Scientist: The target is an ABC transporter, possibly just one domain of it: MNTTTARPDIWCEDLVRIYSTEGVEVQALQGLNLVVDPGDVVALVGASGSGKSTLLNILSGLDRPTGGRARVAGVDLMAMSRAQRVDYQRSVVGFVWQQTSRNLLPFLTAADNVALPMVISGRTGRGARAAELLDLLGVADCADRRPAQLSGGQQQRVAIATALANAPSVLLADEPTGELDDAASEQVLGAMRSAAEELGTTVLVVTHDPTVSDHVRRTVQIRDGRTSTEVLRQTVVDADGVERTVAREYTVIDRAGRIQLPRAHVDELGLRDRVRIEKESSHVQVWPDDETHGTGDDAHGPDEERPGTVGEERR

The starting minibinder is: MDKDIEKIAKVLKKFLKKQKKKEDKIKVTLELSSGKEVKFEIKKDNLTIRDDEDIVVFPHFDPFII

Backbone model:
């Protein structure tokens, strides 16, 4: 995998988060590595307990890592004072929650919800900016309505506009389509792509729903507090001039050379405890520890015995 | 811009400044131009904003990660 650009918008290196409760330690992040380039739209996909929410809490400034390093839009998350964290949360990152009731104030119109962060930050031109953002996200006709008058998909697109009001470098979203049907989900994910395309915003969507990966160019899988696989989507043009998307999957390797083999492969091959590694000229083979592949089933090679071939003994 | 939004922003700014003192309970009631009353309450890290129909709770006092 090609490494980072000169200046990624999200950079995590060996990130660790350990929770201690009543003497029990849980490592929610176990050396997580992640690089997101400016303007990318990335889905981080993981099951419950994988560390995805922990990572998002750290990147949003709601929690501090136990170890490692994290930088977002040039801001070192390990070194923020309380005042710097408030400024970071107000101006550097925007956030969208899964539950639509957490994103919008119910007694304000859509336009006023979008304007509120700008009033707090003291920005001018708030009405024009709110209208521009609502138009970009396909909800301009919702401007004078309150959240109760909007569908869940419209609420989330207004929430995205609200999160973009102060022109953050990075938009973080926690399960932003988790309460929506497929059609509304497509519109919300399309709005996030529009933010990246039109505003240059870097977008990270955290979800347990792998179908979100169909809507982004890059998917990163998180498992056991680490990144494990990555899917890159690329538009290619076929012989007829028609564009189509091709997806390529990679297993991520960290700086210590650690990889997480796909769980399905581990289970199907019965890999546990230890494996044998055999290096070839351009790749590495991974074998079960039961010597069956090294001795063959009953096949005979040039050097392997056959009854007639091994007629000499002591020899 | 609606004057209600400026009133709400003023209350939120005040709460942000007071968070440094970590007061256990702070309550503010605001009347909107419609006559509707909106109650803001901070208890430790939570901000609750409510009226007669709806309640919104922001854990860790980050109503829009501000």
């Amino acid at each position: 995998m090609n490494t980072t650009t000169a200046r990624p918008d999200i950079w995590c290196e060996d990130l660790v988060r350990i929770y201690s409760t009543e003497g029990v330690e849980v490592q929610a992040l176990q050396g997580l590595n992640l690089v997101v380039d400016p303007g990318d739209v990335v889905a981080l996909v993981g099951a419950s307990g994988s560390g995805k929410s922990t990572l998002l809490n750290i990147l949003s400034g709601l929690d501090r890592p136990t170890g490692g390093r994290a930088r977002v839009a040039g801001v070192d998350l390990m070194a923020m004072s309380r005042a710097q964290r408030v400024d970071y949360q107000r101006s550097v990152v925007g956030f969208v929650w899964q539950q639509t009731s957490r994103n919008l104030l119910p007694f304000l119109t859509a336009a006023d919800n979008v304007a509120l962060p700008m009033v707090i930050s003291g920005r001018t031109g708030r009405g024009a900016r709110a209208a521009e953002l609502l138009d970009l996200l396909g909800v301009a006709d919702c401007a004078d309505r309150r959240p109760a008058q909007l569908s869940g998909g419209q609420q989330q697109r207004v929430a995205i506009a609200t999160a973009l009001a102060n022109a953050p470098s990075v938009l973080l979203a926690d399960e932003p389509t988790g309460e929506l049907d497929d059609a509304a989900s497509e519109q919300v994910l399309g709005a996030m792509r529009s933010a990246a395309e039109e505003l240059g915003t870097t977008v990270l969507v955290v979800t347990h729903d792998p179908t979100v990966s169909d809507h982004v160019r890059r998917t990163v899988q998180i498992r056991d507090g680490r990144t494990s696989t990555e899917v890159l989507r690329q538009t290619v043009v076929d012989a007829d001039g028609v564009e189509r998307t091709v997806a390529r999957e990679y297993t991520v390797i960290d700086r210590a050379g650690r990889i997480q083999l796909p769980r399905a492969h581990v289970d199907e091959l019965g890999l546990r405890d230890r494996v044998r590694i055999e290096k070839e000229s351009s790749h590495v083979q991974v074998w079960p520890d039961d010597e069956t592949h090294g001795t063959g089933d009953d096949a005979h090679g040039p050097d392997e015995e056959r009854p007639g071939t091994v007629g000499e003994e002591r020899r | 811009m609606d004057k209600d939004i400026e009133k709400i922003a003023k209350v939120l700014k005040k709460f942000l400044k007071k968070q440094k003192k970590k007061e256990d309970k702070i309550k503010v009631t605001l009347e909107l131009s419609s006559g509707k009353e909106v109650k803001f309450e901070i208890k430790k890290d939570n901000l609750t904003i409510r009226d007669d129909e709806d309640i919104v709770v922001f854990p860790h006092f980050d109503p829009f990660i501000i």

Colleague: Every structure and outcome here is computed by a prediction model, with nothing measured in a lab.

Scientist: What does Phe58Leu + Ile66Gln do to the binder? Phe58, on strand 4, rests against target Leu105, while terminal Ile66 has no steady partner.

Colleague: It ranks about level with the start, which remains the current lead. Leu58 meets target Arg102 instead, and Gln66 grazes target Pro117, apparently an even trade.

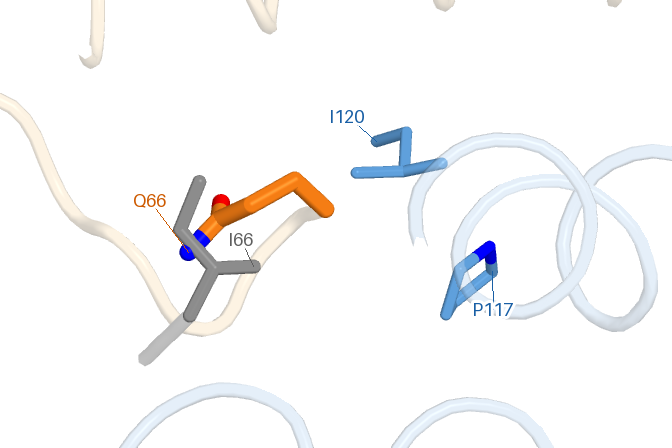
Ile66Gln near target Pro117 and Ile120, old binder overlaid on the new pose, with the old side chain gray, the new orange and target residues blue. Dashes in these pictures mark polar contacts in a single prediction; the discussion ignores those that don't recur across predictions.

Scientist: And Ile65Phe + Ile66Asn? Ile65, in helix 2, lies against target Gln89 and Phe95.

Colleague: The predicted effect is neutral, so neither is kept. Phe65 retains target Gln89 but loses Phe95, and Asn66 only brushes target Trp97. The larger ring seems to add little in this setting.

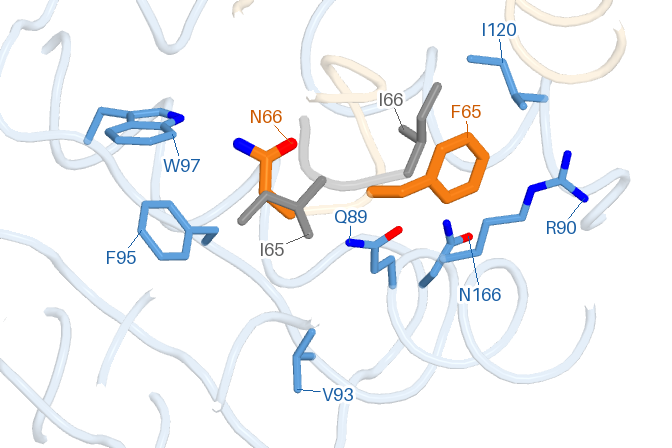
Ile65Phe + Ile66Asn among target Gln89, Phe95 and Trp97.

Scientist: What about Lys13Phe + Val38Asp + Asp62Gln? Lys13 in helix 1 touches target Ile120, Val38 on strand 2 touches target Phe107, and Asp62 in helix 2 skims target Gln89.

Colleague: That variant ranks far lower, and the model cannot place it confidently. A charge beside target Phe107 could be costly, but the three replacements cannot be separated.

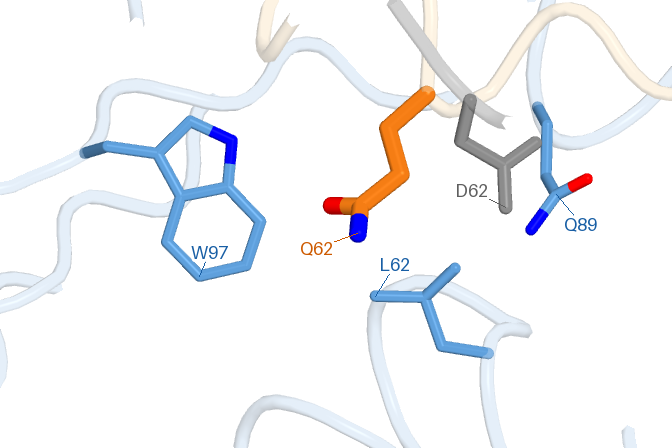
Asp62Gln with target Leu62, Gln89 and Trp97.

Scientist: Within helix 1, how does Ala9Leu + Leu16Ile fare? Ala9 sits against target Val119, and Leu16 just reaches target Arg90.

Colleague: It is computed to be strongly unfavorable. There is no reliable pose to explain why, though leucine may be too bulky where alanine lets the helix lie close.

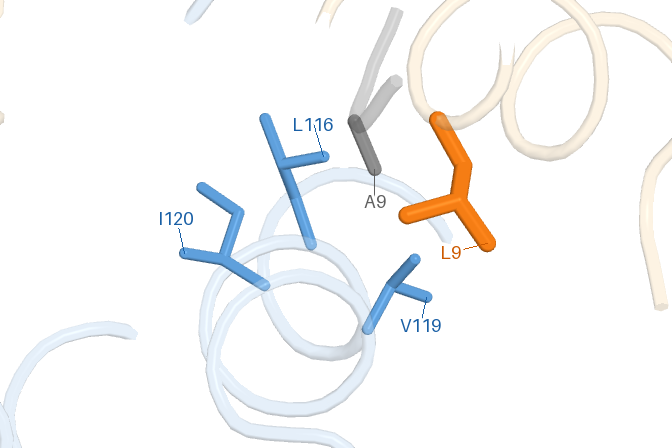
Ala9Leu beside target Leu116, Val119 and Ile120.

Scientist: Take Ile8Phe + Phe58Leu + Asp62Glu. Ile8, in helix 1, nestles among target Phe107, Leu108 and Leu116. The others touch target Leu105 and, faintly, Gln89.

Colleague: This is expected to hurt badly, and the placement is uncertain. Phe58Leu appeared in a neutral variant, so suspicion falls on a crowded ring at position 8, without clearing Asp62Glu.

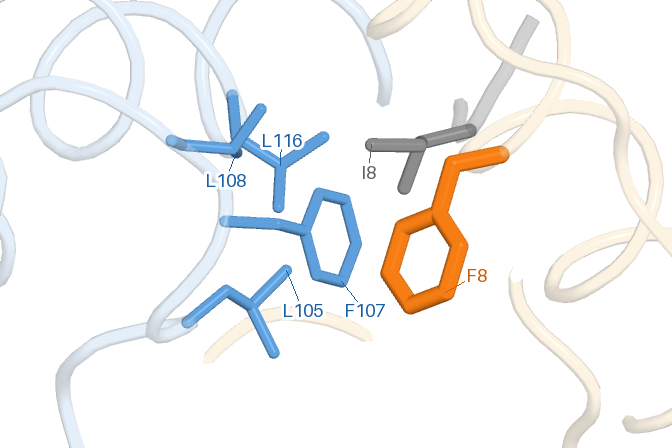
Ile8Phe amid target Leu105, Phe107, Leu108 and Leu116.

Scientist: What happens with Pro63Phe + Ile65Phe + Ile66Asn? Pro63, in helix 2, and Ile66 lack stable contacts, while Ile65 meets target Gln89 and Phe95.

Colleague: It ranks higher and becomes the current lead. The pose shifts, and Phe63 settles among target Ser60, Leu62, Gln89, Phe95 and Trp97. Phe65 moves to target Leu116 and Ile120, while Asn66 touches target Val86 and hydrogen-bonds to Gln89. The other two replacements were neutral by themselves, so Pro63Phe makes the difference here, probably by filling a partly aromatic pocket.

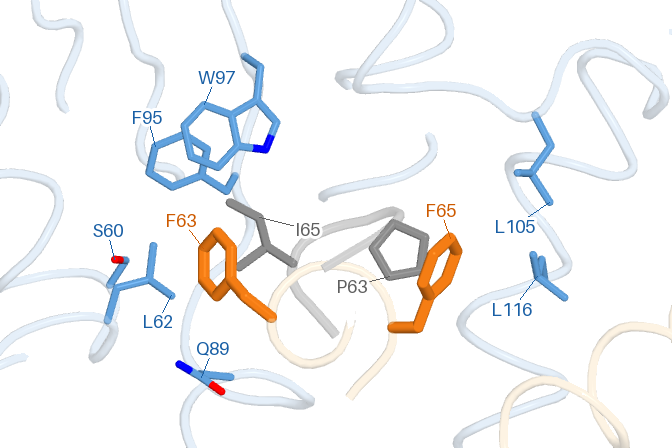
Pro63Phe + Ile65Phe near target Phe95, Trp97 and Leu116, old binder overlaid on the new pose.

Scientist: From there, Ile5Glu + Phe65Leu + Asn66His? Ile5, in helix 1, contacts target Asp112, Ala115, Leu116 and Val119, and the other two hold the contacts you just described.

Colleague: The predicted effect is strongly negative. Glu5 puts a negative charge near target Asp112, Leu65 hardly reaches target Ile120, and His66 loses the hydrogen bond. Repulsion and looser packing may both contribute.

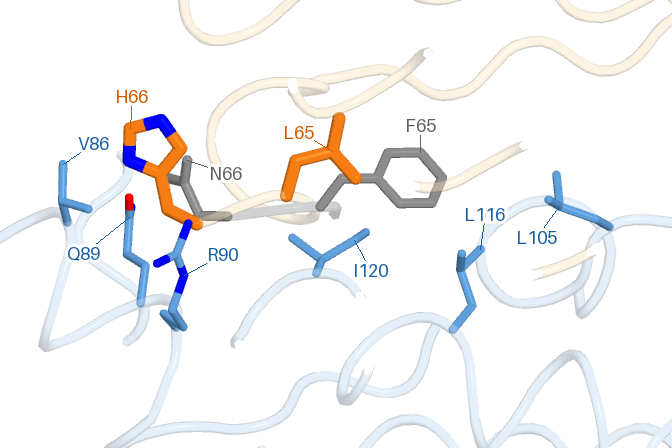
Phe65Leu + Asn66His with target Val86, Gln89, Arg90 and Ile120.

Scientist: How about Lys20Arg + Val38Ala + Asp54Val? Lys20 in helix 1 lies along target Arg82, Val38 meets target Phe107, and loop residue Asp54 leans on target Pro106.

Colleague: It is inferior by the score. Ala38 and Val54 keep their partners, but Arg20 has none, and binder Phe63 loses target Trp97. Those losses, or thinner coverage of Phe107, could be responsible.

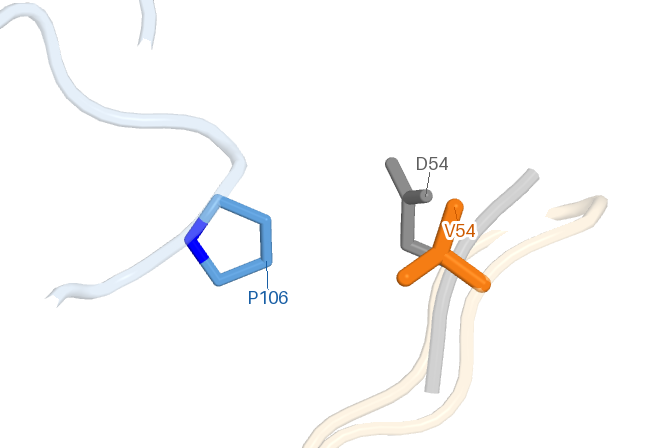
Asp54Val next to target Pro106.

Scientist: And Asp54Ser + Phe65Val? The aspartate touches target Pro106, and the ring spans target Leu116 and Ile120.

Colleague: The pair ranks lower. Ser54 keeps its partner, but Val65 reaches only Ile120. Binder Phe64 loses target Trp97, and Asn66 loses target Val86 and Gln89, suggesting that the binder's tail is less well seated.

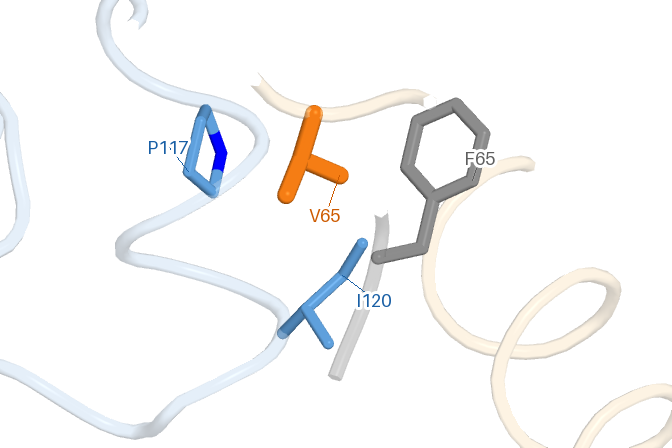
Phe65Val near target Pro117 and Ile120, old binder overlaid on the new pose.

Scientist: What of Ala9Leu + Asp51Leu? Ala9 faces target Val119, and loop residue Asp51 grazes target Phe107.

Colleague: It is expected to hurt greatly, and no dependable pose emerges. Both variants containing Ala9Leu behave this way, which points toward crowding at position 9, although neither isolates it.

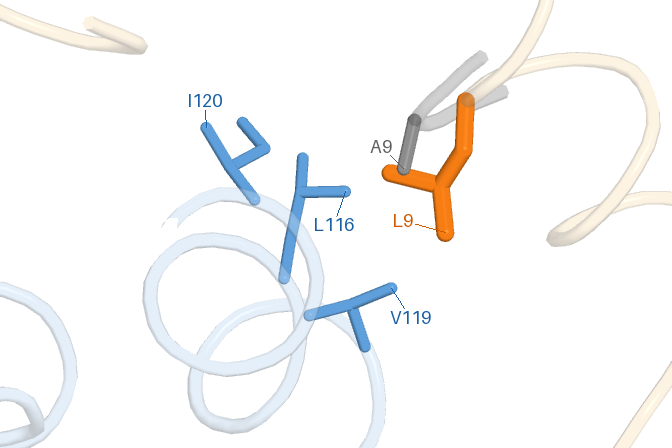
Ala9Leu with target Leu116, Val119 and Ile120.

Scientist: Consider Ile8Val + Asp51Thr. Ile8 now contacts target Phe107 and Leu108, with Asp51 at the fringe of Phe107.

Colleague: That is computed to be favorable, and both join the current lead. Val8 touches target Phe107 and Leu116, while Thr51 still only skims Phe107. The contacts explain little, but an easier fit or removing a charge near the ring might help.

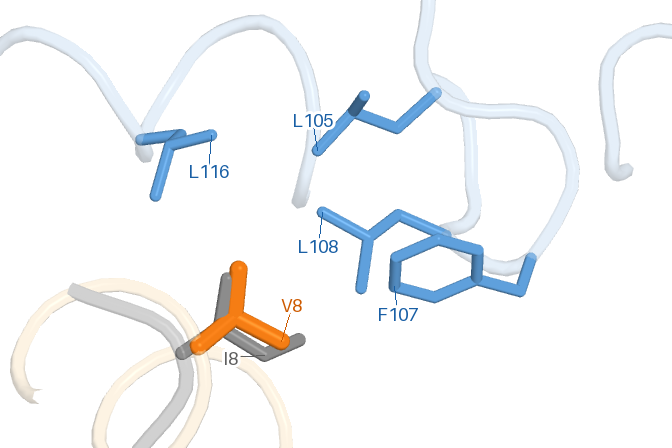
Ile8Val among target Leu105, Phe107, Leu108 and Leu116.

Scientist: What about Asp2Ser + Ile5Val? Asp2, in the opening loop, has no lasting contact, while Ile5 covers target Asp112, Ala115, Leu116 and Val119.

Colleague: The predicted effect is positive, so both carry forward. Ser2 hydrogen-bonds to target Asp112, including through the backbone. Val5 stays against target Asp112 and Leu116, and binder Met1 gains target Ala115. Swapping an acid for a hydrogen-bond donor near Asp112 is a plausible reason, though valine's share is unknown.

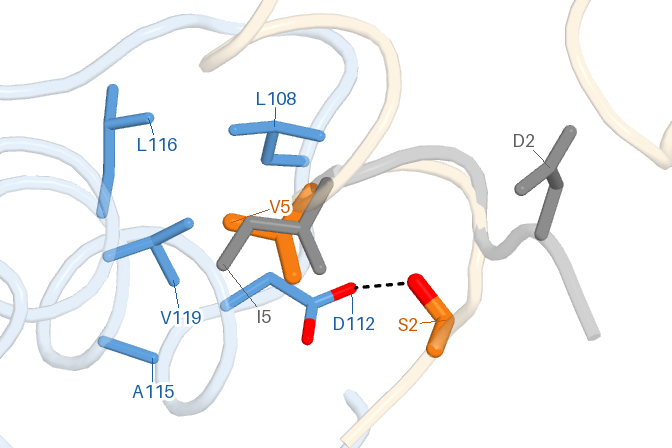
Asp2Ser + Ile5Val beside target Asp112, Ala115, Leu116 and Val119.

Scientist: And Val5Asn + Lys13Val + Phe65Ile? Val5 sits as you describe. Lys13 and Phe65 both touch target Ile120, and Lys13 also hydrogen-bonds to the backbone of target Val119.

Colleague: The variant is far inferior by the score. Asn5 hydrogen-bonds to the backbone of target Asp112 but leaves Leu116. Val13 and Ile65 still reach target Ile120, yet the backbone hydrogen bonds involving binder positions 2 and 13 disappear. The new polar contact probably cannot repay those losses.

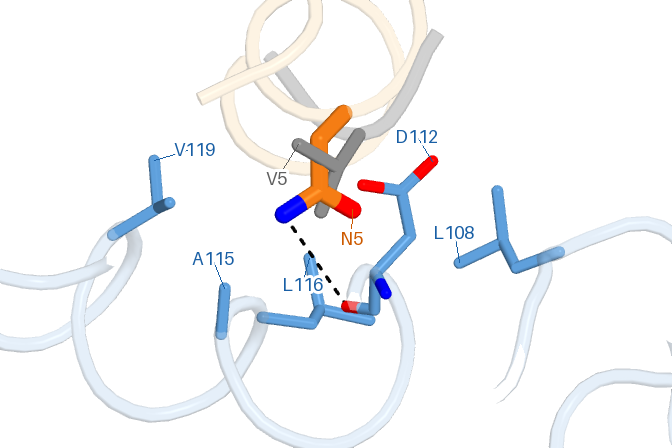
Val5Asn with target Asp112, Ala115, Leu116 and Val119.

Scientist: How does Ser2Lys + Leu32Ser + Thr51Tyr do? Ser2 bonds to target Asp112, while Leu32 on strand 1 and now Thr51 rest on target Phe107.

Colleague: It ranks much lower. Tyr51 keeps that contact, but Lys2 and Ser32 disengage. Lysine finds no salt bridge despite its complementary charge, and serine is probably too small and polar to cover the ring.

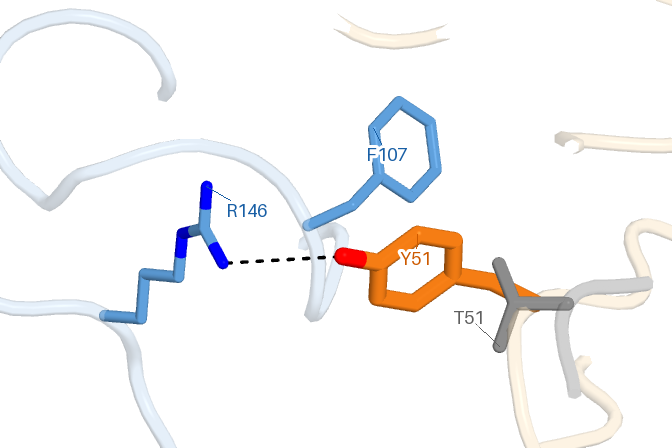
Thr51Tyr near target Phe107 and Arg146.

Scientist: What about Ala9Lys + Val38Ala + Phe64Tyr? Ala9 meets target Val119, Val38 meets target Phe107, and Phe64 in helix 2 lies against target Trp97 and Arg102.

Colleague: It is computed to be unfavorable. Lys9 and Ala38 keep their partners, and Tyr64 hydrogen-bonds to target Trp97. However, binder Leu12 loses target Leu116 and Ile120, and binder Glu6 loses its salt bridge to target Arg126. The longer residue at position 9 may nudge helix 1 away.

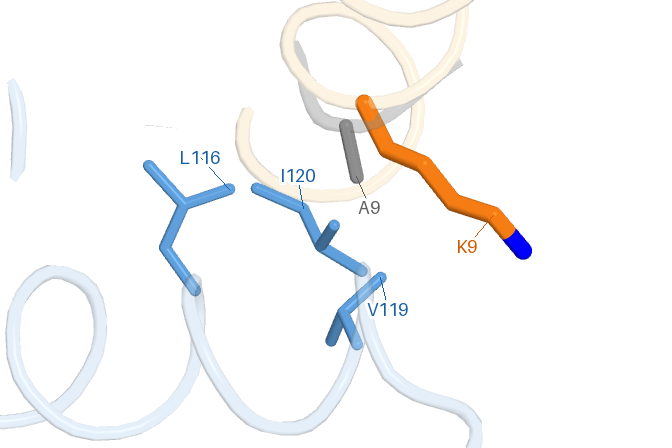
Ala9Lys beside target Leu116, Val119 and Ile120.

Scientist: And Lys36Glu + Lys44Gly + His60Asp? Lys36 on strand 2 and Lys44 in a loop have no regular partners, while loop residue His60 touches target Leu62.

Colleague: This is expected to help, and it becomes the current lead. Glu36 forms a salt bridge with target Arg146. Gly44 and Asp60 make no steady contact, and binder Lys13 loses its hydrogen bond. The new charge pair is the likeliest explanation, though no variant tests it alone.

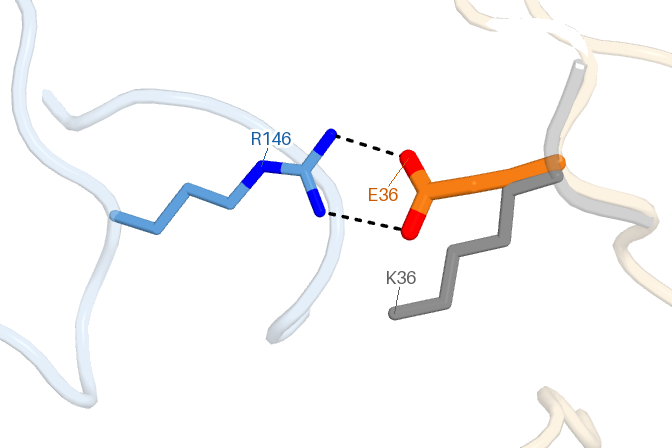
Lys36Glu with target Arg146.

Scientist: Which design is best overall?

Colleague: That one, which ranks far above the start and has a confidently predicted interface. It carries Asp2Ser + Ile5Val + Ile8Val + Lys36Glu + Lys44Gly + Asp51Thr + His60Asp + Pro63Phe + Ile65Phe + Ile66Asn.

Its sequence is: MSKDVEKVAKVLKKFLKKQKKKEDKIKVTLELSSGEEVKFEIKGDNLTIRTDEDIVVFPDFDFFFN

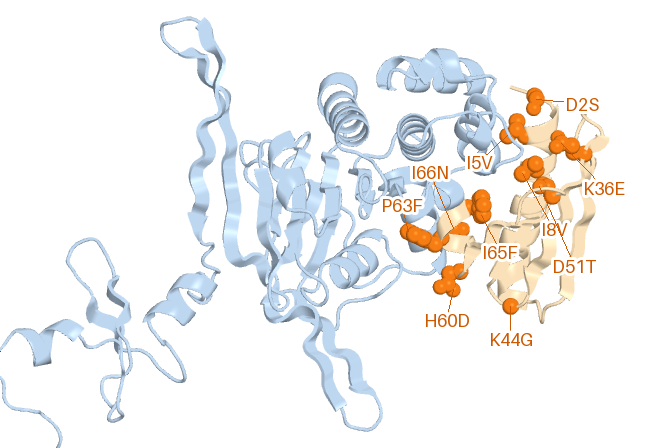
The final complex, target pale blue and binder pale orange, with side chains that differ from the start as orange spheres.

Scientist: So what does this target want from a binder?

Colleague: The predictions favor well-fitted nonpolar packing, supported by matched polar contacts. The clearest case is binder Phe63, in the pocket by target Phe95 and Trp97, with binder Phe64 and Phe65 alongside. In helix 1, compact Val5 and Ala9, together with Leu12, cover target Leu116, Val119 and Ile120. Binder Val8, Leu32, Val38, Ile49 and Thr51 surround target Phe107 with uncharged side chains.

The favored polar partners are a small hydrogen-bond donor at position 2 for target Asp112, an amide at 66 for target Gln89, and acids at 6 and 36 for target Arg126 and Arg146, respectively.

What to avoid is less certain, because replacements come in groups. The predictions lean against bulk at binder positions 8 and 9, polar side chains at 5, 32 and 38, and shrinking Val38 or, once Phe63 is present, Phe65.